The target is a DUF1935 domain-containing protein from the Trypanosomatidae, and the sequence used here may be just one domain of it. Its site is a patch of strands and loops, approached by a 114-residue nanobody.

Target sequence: MGCGASNVEDKPDKIVFKNGKPKFSYTTISPCFKDKGNGLLFLMKHTKKQTWAYYNDTTEYEMHVKVTFGQHSAIRALGKTSITQQDDDGSYVASVVVYPLETVLFIEGKDDGYSANVDALNLSDEYRAMQAEKEAGKKKKK

Starting nanobody: QVQLVESGGGLVQVGGSLRLSCVVSGSDVSLDFVGWYRQAPGKRREMVADIFASGSIDYAGSVKGRFTISRDNAKKTSYLQMNNVKPEDTGVYYCRLYEGPPYWGQGTQVTVSS

Structure prediction before any mutation:
Amino acid sequence: MGCGASNVEDKPDKIVFKNGKPKFSYTTISPCFKDKGNGLLFLMKHTKKQTWAYYNDTTEYEMHVKVTFGQHSAIRALGKTSITQQDDDGSYVASVVVYPLETVLFIEGKDDGYSANVDALNLSDEYRAMQAEKEAGKKKKK
Amino acid sequence: QVQLVESGGGLVQVGGSLRLSCVVSGSDVSLDFVGWYRQAPGKRREMVADIFASGSIDYAGSVKGRFTISRDNAKKTSYLQMNNVKPEDTGVYYCRLYEGPPYWGQGTQVTVSS
């Protein structure tokens, strides 16, 4: 369910961001929660650079992303993504948490099919601590 | 019209070294994203090493520190240097080119003997 199914993606419909803009140059973009607001979380791909990124266009959710890639995928984790290969079928599970208005690099390379599972969760204490640290840093600027 | 031809396989003693080559011929394709895979009898074909378009290199955990992937774009050749080989390295080694549709070579047999 959600963005970036293993099939060929259709050209994106008109995408309207509500809260910010992604910090990633993409050639394709897919909303992860179809028929939910504007799509909430967006999977972006740059075909020439062979990179994937996620953009969370919400202010209320942290997005916990797990993507399972086929066993013949040639992929490498980017940013804060973790990848674990499964012993039973050789597939790869890539995971990342995307915070409000955050753009994260996800993976580089070529997939051999994939299936995504994304959970939109309430903001965590970890997120709130990060925001408090950012606010403390801003008070030191002139 | 793209063809990949592996060579350099054969019999090698445990602890020995072997260098595999993969020559790419045909249309003008980039070797910026290339890899090596292997398949032992009864097992899935598994990744050994990849060079990504970014220049980043990944190795399977079982070969890190022992194998080195490289390429020579002028010669349209990818290499896999296999050092300190182990019995579990036995298998058919395939090179792979990731630009466009997946291209595979015919494979070259590597047999590690004690």

Numbering runs sequentially along each chain and follows no antibody scheme. On the target, strands contribute Gln50, Ile75, Arg76 and Glu108, while loops supply Gln71 to Ala74, Asp87 to Asp89, Gly109 and Lys110. The starting nanobody meets them with Phe33 in CDR1, Phe52, Ser54, Ser56 and Asp58 in CDR2, Arg96, Tyr98 and Gly100 in CDR3, and Tyr37 and Arg44 in the framework.

All structures and effects described here are computed, and none is confirmed by experiment. Each round applies substitutions to the best design so far, called the parent.

In round 1, the F52M, R96L variant is predicted to lose much of its affinity for the target. In the parent, Phe52 lies against the target's Ala74, Ile75, Arg76, Glu108 and Gly109, and Arg96 hydrogen bonds to the backbone of target His72. The variant has no reliable placement. Methionine lacks the ring's broad face and leucine cannot donate a side-chain hydrogen bond, so either change could be responsible.

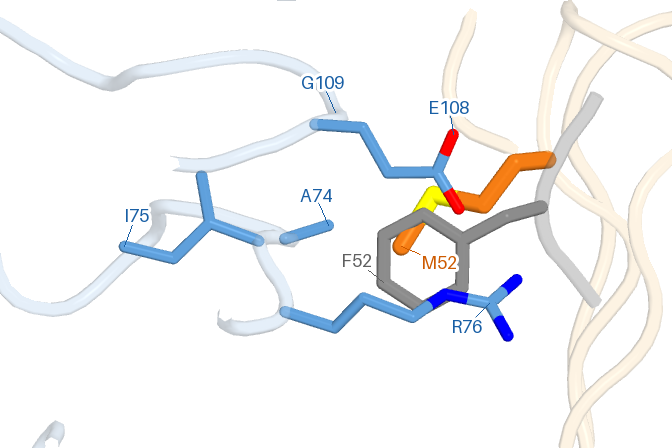
F52M beside target Ala74, Ile75, Arg76, Glu108 and Gly109, with the old side chain gray, the new one orange and target residues blue. Only one of the repeated predictions is pictured each time, with dashes for its possible hydrogen bonds; only those that persist from model to model count as bonds in the text.

Round 2 combines I57L, D58E and Y98M, which together are predicted to stabilize the complex. Met98 keeps tyrosine's contact with target Ala74 and adds a backbone hydrogen bond to Lys110, while binder Ser54 gains one to Glu108. Glu58 still rests on target Arg76 but loses aspartate's salt bridge, and Leu57 gives up isoleucine's marginal contact there. The new hydrogen bonds may outweigh these losses, though no single substitution can be credited. All three are carried forward.

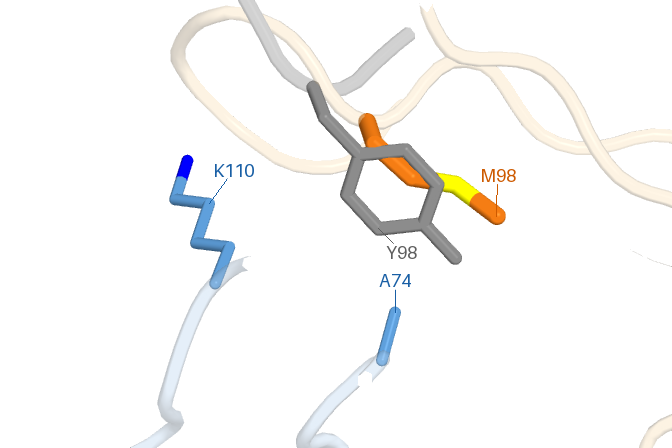
Y98M with target Ala74 and Lys110.

Round 3 introduces S56D and G100E. Relative to the parent, predicted affinity is sharply lowered. Ser56 hydrogen bonds to target Arg76 in the parent, and the backbone of Gly100 bonds to Lys110. Acids might seem good partners for these basic residues, yet the model cannot settle on a pose. Asp56 may be repelled by the target's nearby Glu108, or CDR3 may need glycine's flexibility.

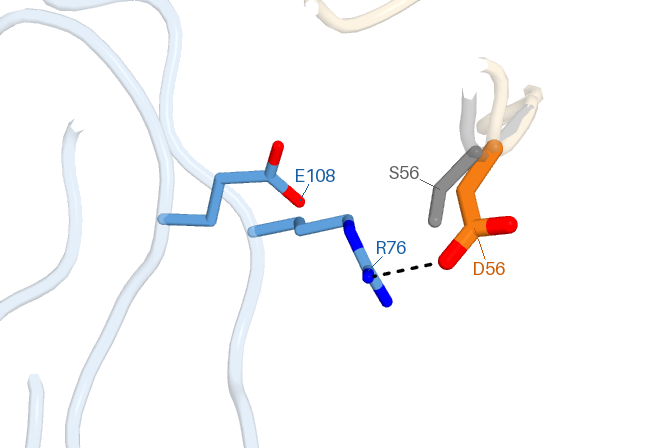
S56D with target Arg76 and Glu108.

In round 4, computed binding strength for the S56T, R96Y, P101F variant seems far lower than for the parent. No dependable pose emerges. Threonine adds a methyl group where Ser56 meets target Arg76, tyrosine replaces the arginine that reaches the His72 backbone, and phenylalanine removes a rigid proline that only grazes Lys110. Arg96 is also replaced in round 1, which makes it a suspect without isolating it.

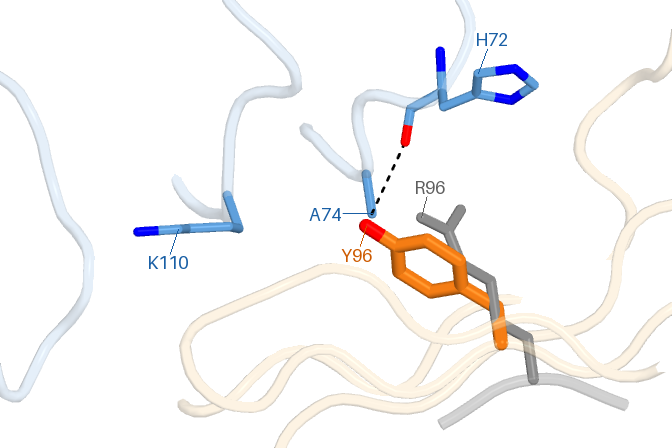
R96Y with target His72, Ala74 and Lys110.

In round 5, the M98P form is predicted to perform better against the target than the parent. Proline keeps the contact with target Ala74 but has no backbone NH to donate, and the backbone hydrogen bonds from binder positions 98 and 100 to Lys110 both disappear. In exchange, binder Glu99 gains a hydrogen bond to target Gln50. Proline's restricted backbone plausibly sets CDR3 in a shape that presents this acid well. This variant becomes the parent.

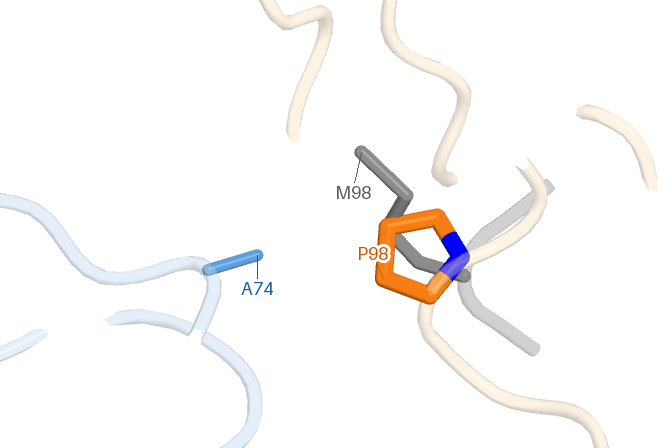
M98P with target Ala74.

The F33Y, A53S, E58Y variant of round 6, modelled with the target, is seemingly a much weaker binder. In the parent, Phe33 sits against target Ala74, Gly109 and Lys110, Ala53 brushes Gln50 and Glu108, and Glu58 lies on Arg76. The substitutions add hydroxyls at the first two positions and replace the acid with a large ring. The variant's placement is too uncertain to show which matters.

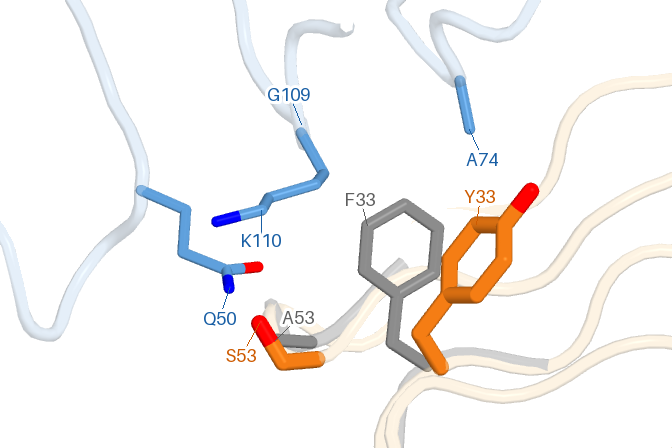
F33Y and A53S, laid onto the earlier design's pose, with target Gln50, Ala74, Gly109 and Lys110.

In round 7, the E99Q variant is expected to lose a great deal of affinity. Glu99 hydrogen bonds to target Gln50, whereas Gln99 makes no lasting contact with the target. The two side chains are nearly the same size, so the carboxylate appears to be what counts. It is a stronger hydrogen-bond acceptor than an amide, and its charge may suit a lysine-rich part of the target. The parent keeps its glutamate.

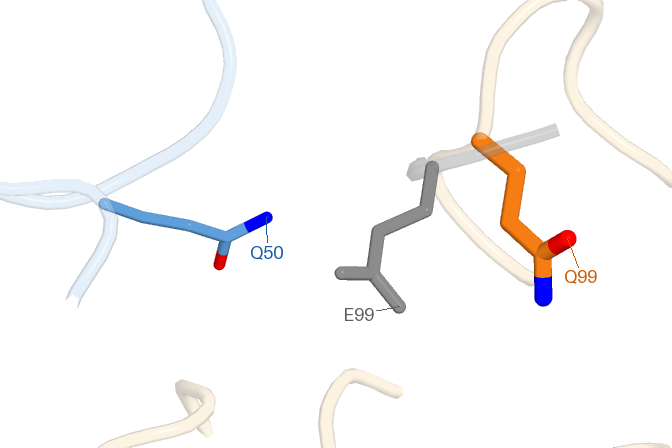
E99Q with target Gln50.

Round 8 pairs E58D with E99D, and the computed outcome is a more stable complex. Asp99 retains the hydrogen bond to target Gln50, and Asp58, back to its starting identity, lies on Arg76 as glutamate does. Binder Phe33 now also touches Gln50, while Ser54 loses its backbone hydrogen bond to Glu108. The shorter acids may allow a closer fit while keeping their charge, but their separate contributions are unknown. Both pass into the new parent.

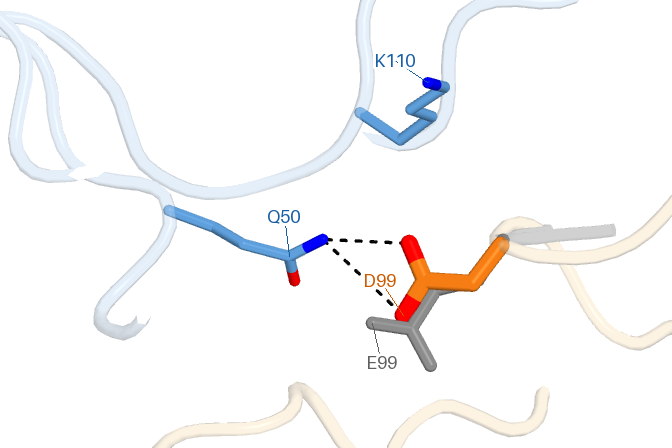
E99D with target Gln50 and Lys110.

Round 9 brings D28T and F33Y. The affinity predicted for this binder falls far below the parent's, and no trustworthy pose remains. Asp28, in CDR1, has no regular contact with the target, whereas Phe33 nestles among target Gln50, Ala74, Gly109 and Lys110. That makes the tyrosine the likelier cause, although an effect of Thr28 on loop shape cannot be excluded.

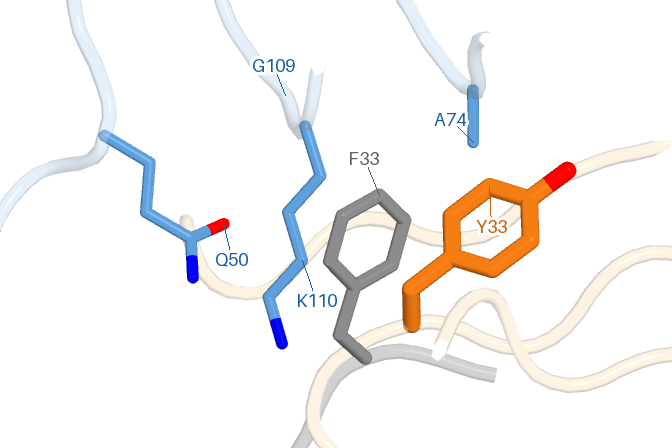
F33Y with target Gln50, Ala74, Gly109 and Lys110.

For the F33M, S54L, P98F variant of round 10, modelled binding strength is much lower than for the parent. Met33 still reaches target Gly109 and Lys110 but no longer Gln50 or Ala74. Leu54 trades serine's hydrogen bond to Glu108 for contact with Lys49. Phe98 stays on Ala74, yet the bond from binder Asp99 to Gln50 is gone. Binder Ser56 picks up a hydrogen bond to Glu108 and Arg96 leans on His72, evidently without compensating. Losing hold of Gln50 may be part of the cost.

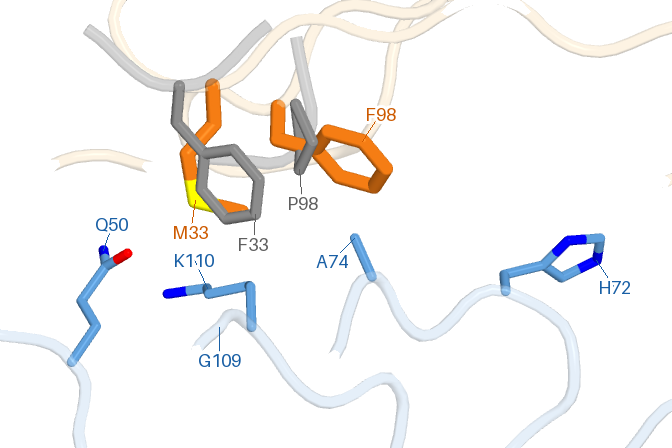
F33M and P98F with target Gln50, His72, Ala74, Gly109 and Lys110.

In round 11, the F33W form performs far worse than the parent in the prediction. Phenylalanine's contacts with target Gln50, Ala74, Gly109 and Lys110 give way to an unresolved pose. Tryptophan is also aromatic and largely hydrophobic, so those properties alone are not enough. The space here probably fits a plain phenyl ring closely, with little room for an indole.

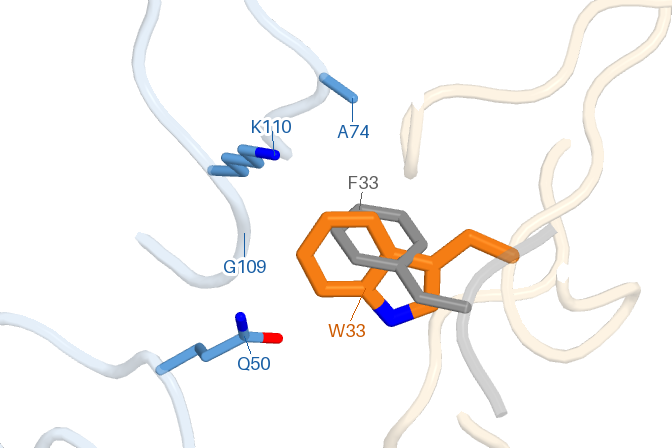
F33W with target Gln50, Ala74, Gly109 and Lys110.

Round 12 models F33Y together with P98I, giving what looks like a far weaker binder. Both parent residues touch target Ala74, and the variant cannot be placed with confidence. Isoleucine keeps a nonpolar side chain at position 98 but releases the backbone constraint of proline, while tyrosine lengthens the side chain at position 33. Either could upset the fit.

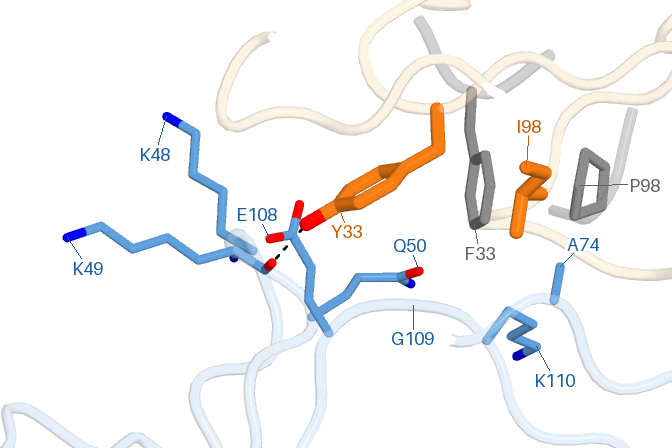
F33Y and P98I with target Gln50, Ala74, Gly109, Lys110 and neighboring residues.

In round 13, the S56K variant is predicted to lose affinity by a wide margin. Lysine lies against target Arg76 without making serine's hydrogen bond, and binder Asp58 loses its own contact with that arginine. A long, positive side chain probably crowds and repels Arg76. Aspartate and threonine also appear here in poorly performing combinations, which is consistent with a preference for a very small polar residue.

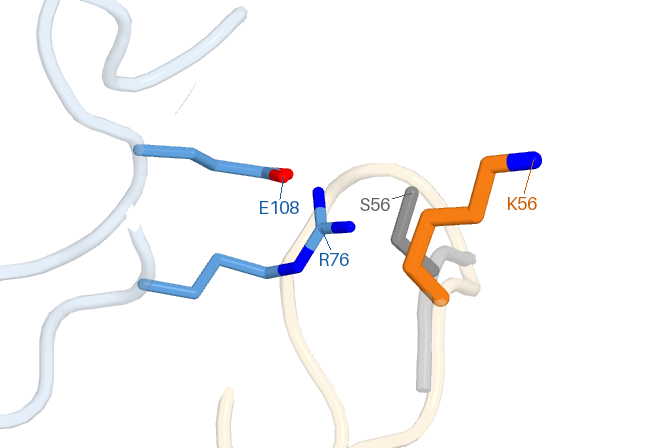
S56K with target Arg76 and Glu108.

The predicted outcome of round 14, with A53S, D58Y and P98Y, is a strongly destabilized complex. The parent's Ala53 only skims target Gln50 and Glu108, while Asp58 rests on Arg76 and Pro98 on Ala74. The variant has no credible pose, so contacts cannot identify the cause. Tyr98 is compatible with a bound pose in the starting design, whereas Ser53 and Tyr58 recur from round 6, always together.

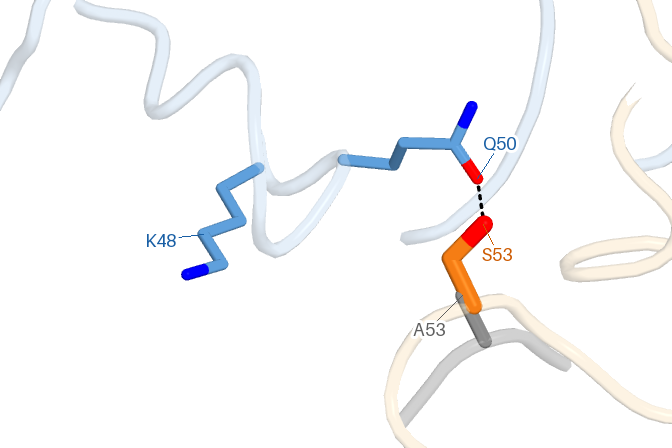
A53S with target Lys48 and Gln50.

Round 15 tests F33Y alone. Compared with the parent, computed affinity is greatly lowered, and again no firm pose is found. A single added hydroxyl is thus enough to disrupt the modelled fit against target Gln50, Ala74, Gly109 and Lys110, presumably because it clashes or is buried without a partner. This substitution could account for rounds 6, 9 and 12, which therefore say little about their other changes.

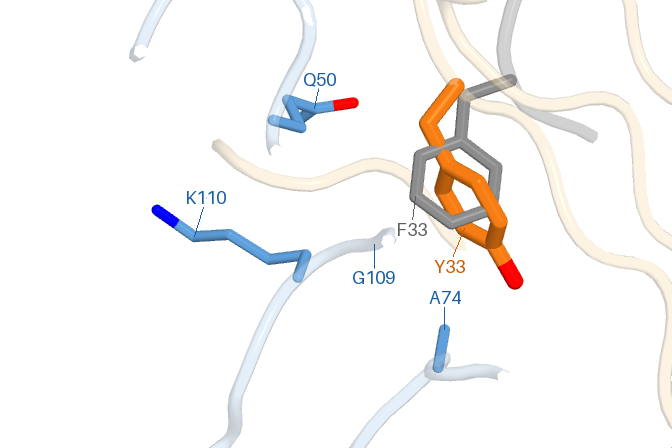
F33Y on its own with target Gln50, Ala74, Gly109 and Lys110.

In round 16, predicted binding strength for the D58E, D99G variant is far below the parent's, with no well-defined pose. Glutamate lengthens the acid beside target Arg76, an arrangement that earlier parents accommodate. Glycine removes the carboxylate that bonds to Gln50 and loosens CDR3. Given round 7, D99G is the more probable cause, though it is not tested alone.

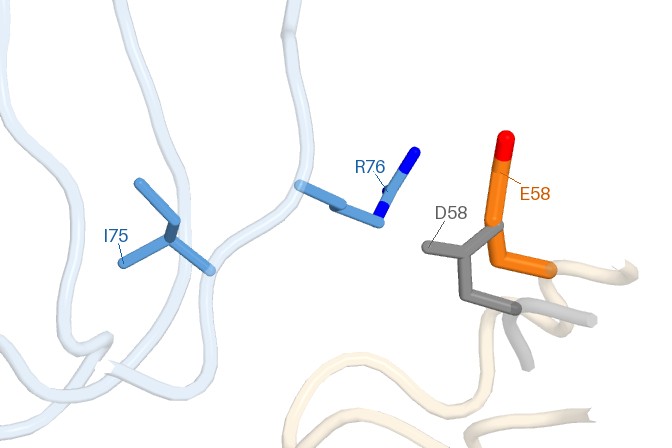
D58E with target Ile75 and Arg76.

The best design overall comes from round 8. It differs from the start by I57L, Y98P and E99D, has a confidently modelled interface, and is predicted to bind far better.

Final nanobody: QVQLVESGGGLVQVGGSLRLSCVVSGSDVSLDFVGWYRQAPGKRREMVADIFASGSLDYAGSVKGRFTISRDNAKKTSYLQMNNVKPEDTGVYYCRLPDGPPYWGQGTQVTVSS

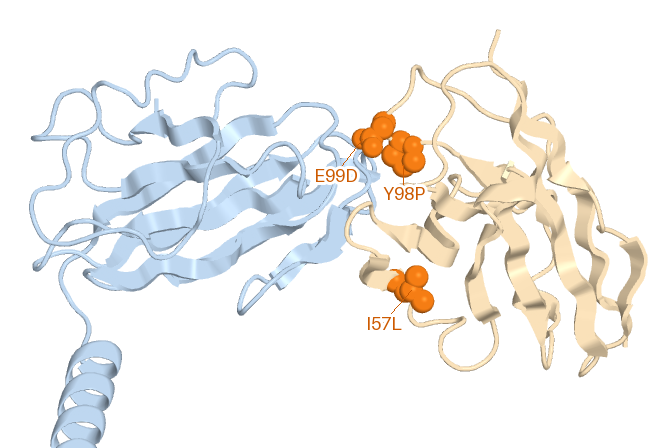
The whole final complex, with the target pale blue, the binder pale orange and side chains that differ from the start as orange spheres.

For this target, the predictions favor phenylalanine at binder position 33, fitted against target Gln50, Ala74, Gly109 and Lys110. In CDR3 they favor proline at 98, on Ala74, followed by an acid at 99 that hydrogen bonds to Gln50, with aspartate in the best design. Target Arg76 is best served by a small hydrogen-bonding serine at 56 and an acid at 58.

The rest of the modelled interface comes from Phe52 spread across the target's Ala74 to Arg76, Glu108 and Gly109, Ser54 bonding to Glu108, and Arg96 bonding to the His72 backbone. These are changed only in combinations, so the case for keeping them is less direct. Framework Arg44, never substituted, bonds to the backbone of target Asp88 and lies against Asp89 and Gly90.

The predictions argue most clearly against enlarging Phe33, even by a hydroxyl, neutralizing the acid at 99, or placing lysine at 56 beside the target's arginine.